# Designing a nanobody against a Nonomuraea acyl-CoA thioesterase

The target is an acyl-CoA thioesterase from Nonomuraea.

Target sequence: MVRFADIDSLGHVNNVRFLDYLEDARFEMFHLDPHRAGDGPFSSLVVAKHEIEYRRPLDFRAEPVRVETWVTEIRAVRFTLEHQILDDHDLYVTARSVIVAYDVKRGAPRRLNEDELAYLKRFAE

The site spans a helical surface, with acidic Asp20, Glu23, Asp24 and Glu28 beside Arg26, Phe27, His31, Leu32 and His35, and neighboring strands and loops that include Ser44, Val46, Val47, Tyr102 and Val104.

Starting nanobody: QVQLVESGGGLVQPGGSLRLSCAASGFTDGLKLVAWFRQAPGKEREGVSWLFIKFDFTTYVDSVKDRFTISRHNANNTVYLQMNMLKPEDTAIYYCAANTSLDFFGFPEFFEYWGQGTQVTVSS

This is the structural model for those sequences.
């Protein structure tokens, strides 16, 4: 299952703005959506790496763009998110983010628990 | 630059209430997150509550859930922490913190802006 988020573009759109769109999409997927469903949210996720490809420029406009997010790799302490920023006509950005589950008190990676794994598998390819 | 000033701390009996205020000034347009942290004697600074500004979303550490409420007044650029049913284990220095990123919000070392703290003492 691919998660969708609509984003209104205001002002000029540059490479930093795309990272904000991806951040918003991650927050919605892992904190807002689980909260609305009555599930426990993910805690203490850390972004270890972003790889981003700017495929086509996106100019300022009134029409929204869509962020599609899915999971392509699940490991014991980490998983990979894939993102696309697009509309019905064009693909503007592709991205890959490596996310690590973290134990704040230990200051170290931790294993994903059963509820987290089940949630991630809903979005796996 | 953002400046944060806390107020409202003090001494209170168990079961009592306090309201902390965090007044933000300076260049606040980029803030995405305001949070309260606390540090008890001999312990590490820990997160207490978070307000995610764009989403108008709040969350809390389990130990204060249903007792503490974080809220925001846009007119005076102030964030509040209403603390009810206070317990001796709530005794700590409380810090307002703010950040321009939503990531790492459980980790004090990643917050860019900090107030100087306000003491809350709950004594029998």
């Amino acid at each position: 299952m691919v998660r969708f988020a609509d984003i209104d573009s205001l002002g000029h759109v540059n490479n930093v703005r795309f990272l904000d769109y991806l951040e918003d999409a991650r927050f919605e997927m892992f904190h807002l959506d689980p909260h609305r469903a009555g599930d426990g949210p993910f805690s203490s996720l850390v972004v270890a790496k972003h790889e981003i490809e700017y495929r086509r420029p996106l100019d300022f406009r009134a029409e929204p763009v869509r962020v599609e997010t899915w999971v392509t790799e699940i490991r014991a302490v980490r998983f990979t998110l894939e993102h696309q920023i697009l509309d019905d006509h064009d693909l503007y950005v592709t991205a890959r983010s490596v996310i690590v589950a973290y134990d704040v008190k230990r200051g170290a990676p931790r294993r994903l628990n059963e509820d987290e794994l089940a949630y991630l598998k809903r979005f796996a390819e | 630059q953002v400046q944060l000033v806390e107020s409202g701390g003090g001494l209170v009996q168990p079961g009592g209430s306090l309201r902390l205020s965090c007044a933000a000034s300076g260049f606040t347009d980029g803030l995405k997150l305001v949070a309260w942290f606390r540090q008890a004697p001999g312990k590490e600074r820990e997160g207490v509550s978070w307000l995610f500004i764009k989403f108008d979303f709040t969350t809390y550490v389990d130990s204060v859930k249903d007792r503490f409420t974080i809220s925001r007044h846009n007119a005076n650029n102030t964030v509040y922490l209403q603390m009810n049913m206070l317990k001796p284990e709530d005794t700590a220095i409380y810090y307002c913190a703010a950040n321009t990123s939503l990531d790492f919000f459980g980790f004090p070392e990643f917050f860019e802006y900090w107030g100087q703290g306000t003491q809350v003492t709950v004594s029998s």

Residues are numbered sequentially along each chain, not by an antibody scheme. Every structure and binding outcome here is a computational prediction, not a measurement. Each mutant is built on the running best, initially the starting nanobody, and compared with it.

1. Problem: Does Phe52→Leu in the binder's CDR2 compromise recognition of the target? Solution: Yes, predicted recognition is severely compromised. Phe52 rests against target Phe27, whereas the leucine mutant cannot be placed reliably on the target. Losing an aromatic pairing is a plausible cause, and Phe52 stays.

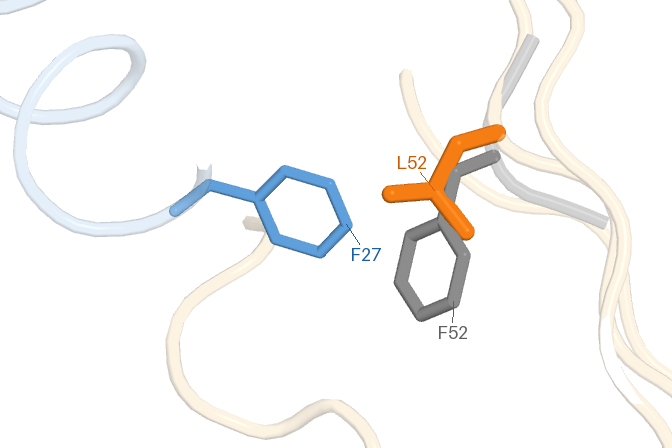
Binder Phe52→Leu beside target Phe27, with the old side chain gray, the new one orange and the target blue. Throughout, dashed lines are the polar contacts of just the one model drawn; the text goes by what most predictions agree on, which may be fewer bonds.

2. Problem: Does Lys54→Tyr/Asp103→Ile, in CDR2 and CDR3, reduce binding to the target? Solution: Yes, it greatly reduces predicted binding. Binder Lys54 and Asp103 form salt bridges with target Asp24 and Arg26, respectively, and the mutant yields no dependable complex. Removing these complementary charges probably hurts, though their effects cannot be separated. Neither substitution is kept.

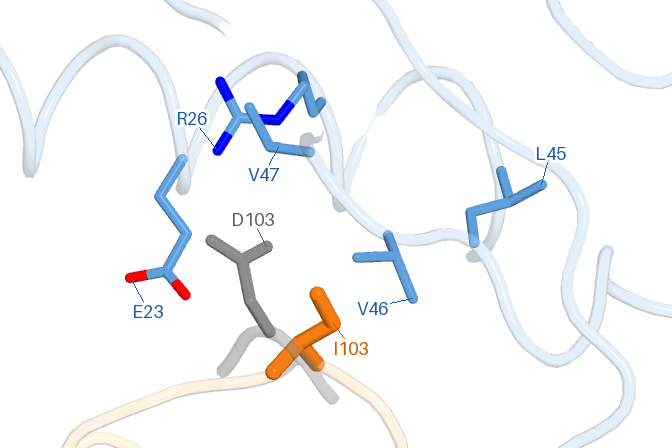
Binder Asp103→Ile near target Glu23, Arg26 and Val47.

3. Problem: Does the CDR3 mutant Phe104→Asn represent an improvement in binding? Solution: Yes, a predicted improvement. Both residues lie against target Val46, but Asn104 adds a hydrogen bond to the backbone of target Val47, which binder Asp103 now also touches. The loop appears to sit better along this strand, and the mutant becomes the running best.

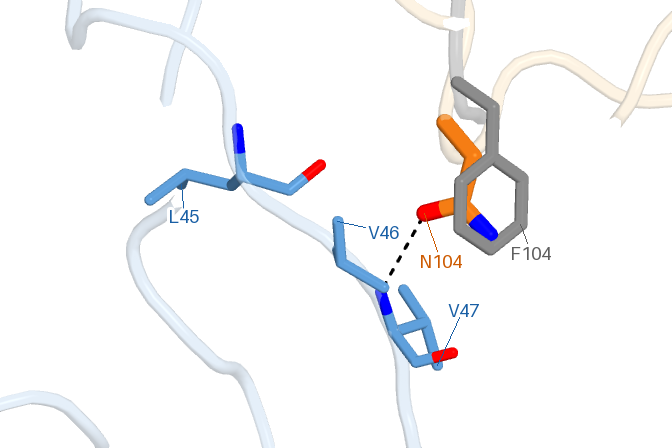
Binder Phe104→Asn near target Leu45, Val46 and Val47.

4. Problem: Does Phe57→Tyr in CDR2 compromise recognition? Solution: No, predicted recognition is essentially unaffected. Either ring contacts target Phe27, Leu32 and His35, and the added hydroxyl gains no evident partner. The running best is unchanged.

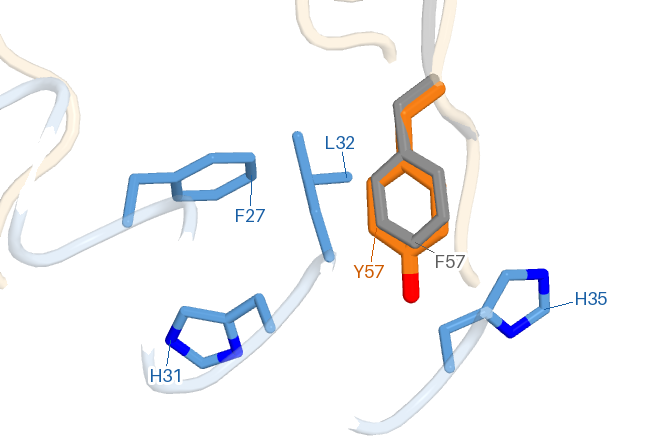
Binder Phe57→Tyr near target Phe27, His31, Leu32 and His35.

5. Problem: Does Phe57→Tyr/Gly106→Glu reduce binding? Solution: No, it increases predicted binding. Tyr57 retains the phenylalanine's contacts. In CDR3, Gly106 only grazes target Val104, whereas Glu106 settles against target Ser44 and hydrogen-bonds to its side chain and backbone; binder Phe107 gives up its contact with that serine. Since Tyr57 alone is neutral, the gain probably comes from having a side chain at 106. Both substitutions are carried forward.

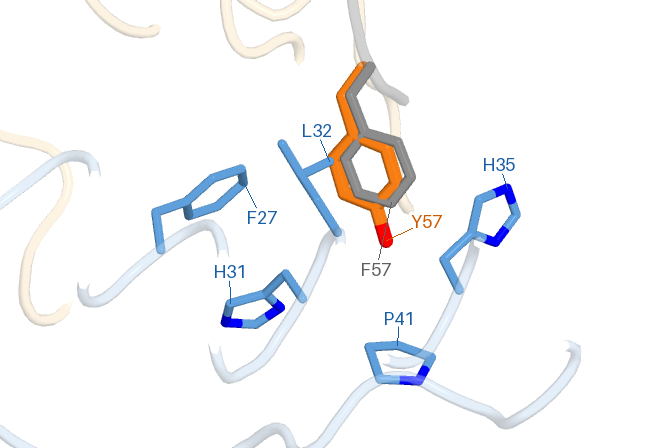
Binder Phe57→Tyr near target Phe27, Leu32, His35 and Pro41.

6. Problem: Does the Phe52→Asn/Asn104→Tyr mutant represent an improvement in binding? Solution: No, a predicted regression. Asn52 still touches target Phe27, Tyr104 preserves the contact with target Val46 and the bond to Val47, and binder Tyr57 gains target His31. These contacts do not explain the decline, although a small amide may suit Phe27 less well than a ring does. The pair is dropped.

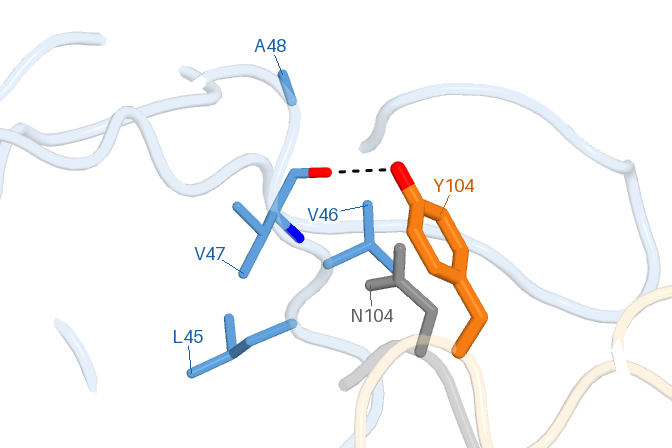
Binder Asn104→Tyr near target Leu45, Val46, Val47 and Ala48.

7. Problem: Does Phe55→Trp/Asn104→Trp compromise recognition? Solution: No, modelled recognition is about the same. In CDR2, Trp55 covers target Asp24, Phe27, Glu28 and Leu32 as Phe55 does, adding a hydrogen bond to Glu28. Trp104 keeps its hold on target Val46 and the Val47 backbone, so that bond does not require asparagine, and it reaches target Tyr102. These gains may be offset as binder Glu106 and Phe107 lose packing against target Ser44 and Val46, respectively. Neither tryptophan is kept.

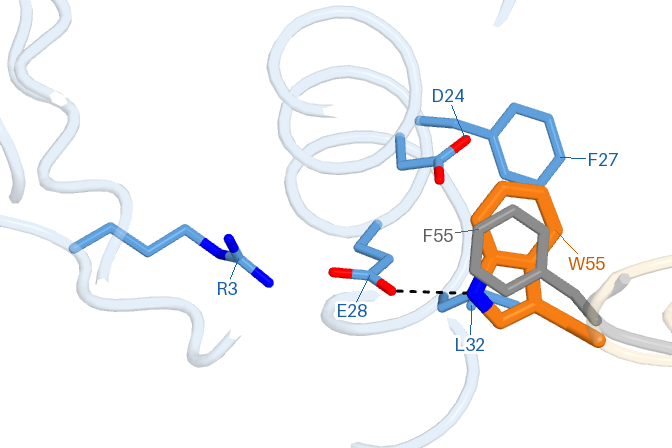
Binder Phe55→Trp near target Asp24, Phe27, Glu28 and Leu32.

8. Problem: Does Ser101→Asn in CDR3 reduce binding? Solution: No, predicted binding holds. Ser101 hydrogen-bonds to target Glu23, which Asn101 merely brushes. Perhaps in compensation, the backbone of binder Asp103 bonds to Glu23, and binder Glu106 meets target Ser43. The running best stands.

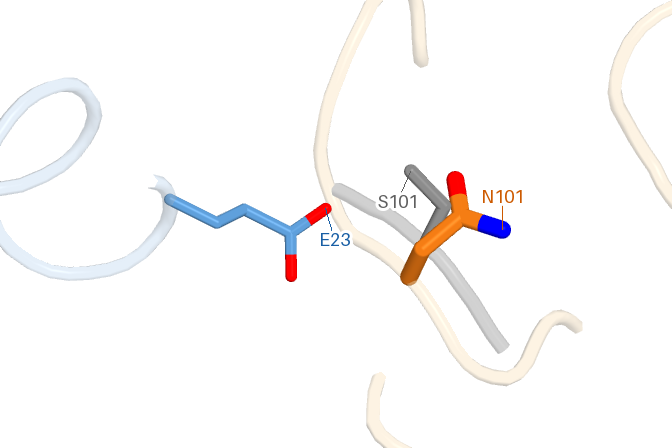
Binder Ser101→Asn beside target Glu23.

9. Problem: Does the Phe52→His/Glu106→Met mutant represent an improvement in binding? Solution: No, it is predicted to be a step back. His52 still meets target Phe27, but with a more polar ring. Met106 lies against target Ser44 and Val104 without the glutamate's hydrogen bonds, and binder Tyr57 gains target His31. Either substitution could be responsible, and both are discarded.

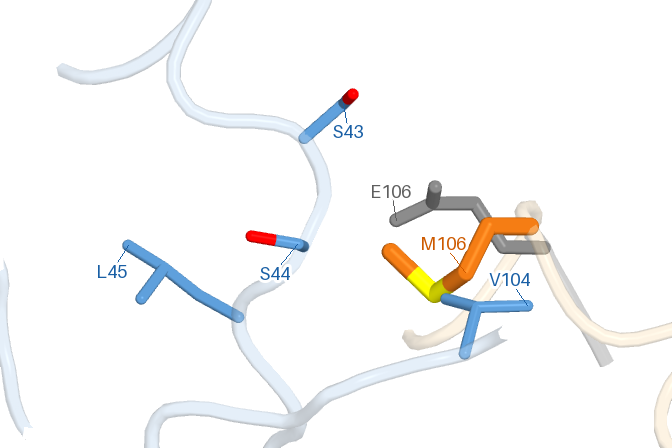
Binder Glu106→Met near target Ser43, Ser44, Leu45 and Val104.

10. Problem: Does Phe55→Pro compromise recognition? Solution: Yes, computed recognition is far poorer. Proline retains target Phe27 but abandons Asp24, Glu28 and Leu32, and binder Lys54 loses its salt bridge. CDR3 contacts also shift: Asp103 and Asn104 lose packing against target Val47 and Val46, while the loop makes new contacts with target Phe27, Ser44 and the Leu45 backbone. Proline's small ring and constrained backbone probably disturb how the nanobody sits. Phe55 stays.

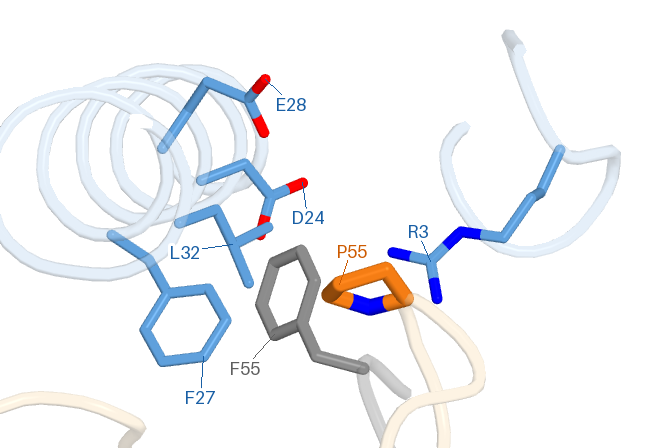
Binder Phe55→Pro near target Asp24, Phe27, Glu28 and Leu32.

11. Problem: Does Phe55→Trp/Glu106→Tyr reduce binding? Solution: No, binding is expected to hold. Trp55 again keeps the phenylalanine's contacts and bonds to target Glu28. Tyr106 rests on target Ser44 and Val104 without the glutamate's hydrogen bonds, suggesting that those bonds are dispensable or that Trp55 makes up for them. The running best is unchanged.

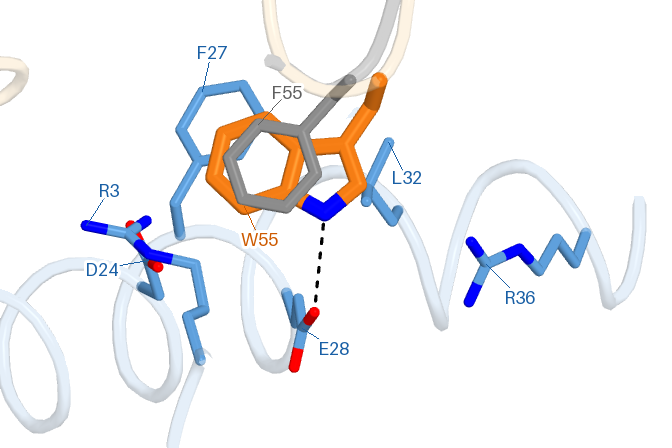
Binder Phe55→Trp near target Phe27, Glu28, Leu32 and Arg36.

12. Problem: Does the CDR3 mutant Ser101→Leu/Phe107→Leu represent an improvement in binding? Solution: Yes, a computed improvement. Leu101 loses the serine's hydrogen bond to target Glu23 and scarcely reaches it, but the backbone of binder Asp103 bonds there instead. Leu107 keeps the contacts with target Val46, Tyr102 and Val104, and binder Phe105 gains target Phe27. The same backbone bond appears in the neutral Asn101 mutant, so better loop packing is a likelier explanation, though neither leucine can be credited alone. This becomes the running best.

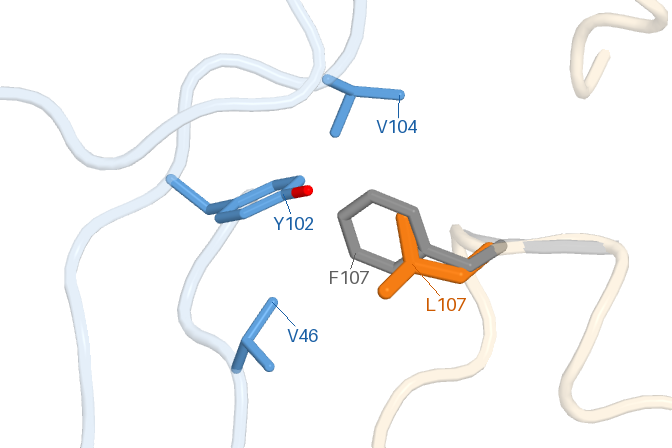
Binder Phe107→Leu near target Val46, Tyr102 and Val104.

13. Problem: Does Pro108→Glu in CDR3 compromise recognition? Solution: No, predicted recognition is much the same. Neither residue makes lasting contact with the target, and binder Glu106 loses a contact with target Val104 at no evident cost. The substitution is not kept.

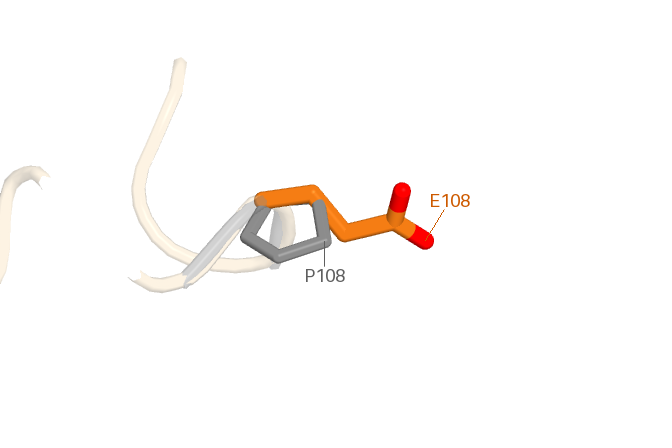
Binder Pro108→Glu, with no target residue close enough to draw.

14. Problem: Does Lys54→Arg/Pro108→Glu reduce binding? Solution: No, modelled binding holds. Arginine preserves the lysine's salt bridge with target Asp24, suggesting that either positive side chain serves, and position 108 still has no stable partner. The running best stands.

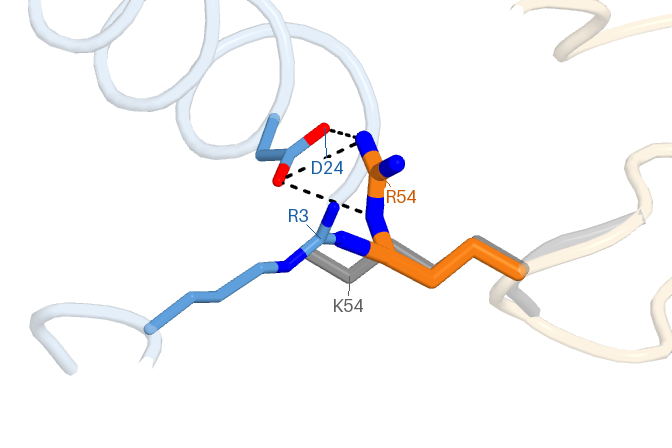
Binder Lys54→Arg near target Arg3 and Asp24.

15. Problem: Does the CDR3 mutant Glu112→Lys represent an improvement in binding? Solution: No; predicted binding is neither better nor worse. Neither residue consistently touches the target, which probably explains why reversing the charge matters little. Glu112 stays.

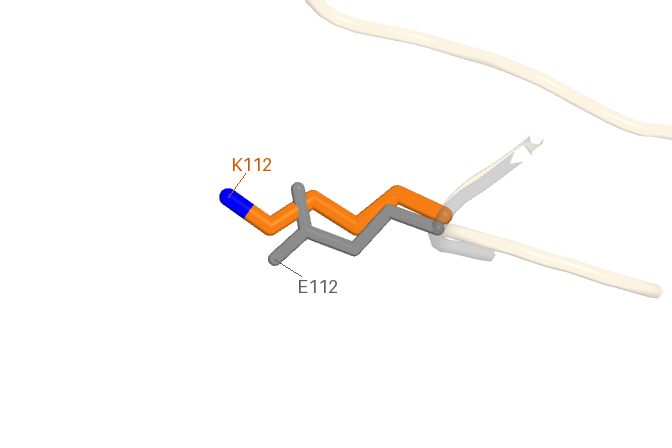
Binder Glu112→Lys, with no target residue close enough to draw.

The best design overall carries Phe57→Tyr/Ser101→Leu/Phe104→Asn/Gly106→Glu/Phe107→Leu. It is predicted to bind far better than the starting nanobody, with a confidently modelled interface.

Final sequence: QVQLVESGGGLVQPGGSLRLSCAASGFTDGLKLVAWFRQAPGKEREGVSWLFIKFDYTTYVDSVKDRFTISRHNANNTVYLQMNMLKPEDTAIYYCAANTLLDNFELPEFFEYWGQGTQVTVSS

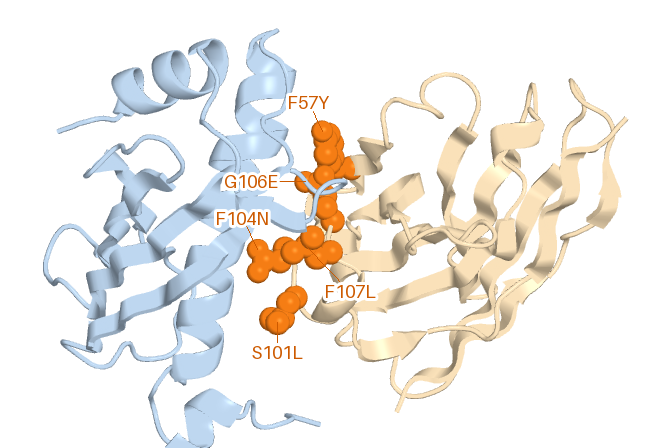
The final complex, with the target pale blue, the binder pale orange and side chains that differ from the start as orange spheres.

On the target's helical surface, the predictions favor aromatic binder residues around Phe27: phenylalanine at 52, phenylalanine or tryptophan at 55, and phenylalanine or tyrosine at 57, supported by binder Leu102 and Phe105. Complementary charges border this cluster. Binder Lys32 in CDR1 pairs with target Asp20 and Glu23, lysine or arginine at 54 with target Asp24, and binder Asp103 with target Arg26.

Along the strands and loops, they favor a residue at binder 104 that bonds to the target's Val47 backbone, as asparagine does, and a side chain such as glutamate at 106 that reaches target Ser44. Leucines at binder 101 and 107 are favored as a pair, the latter covering target Val46, Tyr102 and Val104. The predictions argue against proline at binder 55, smaller or more polar residues at 52, and removing the charges at 54 and 103 together, while the substitutions tried at 108 and 112 offer no gain.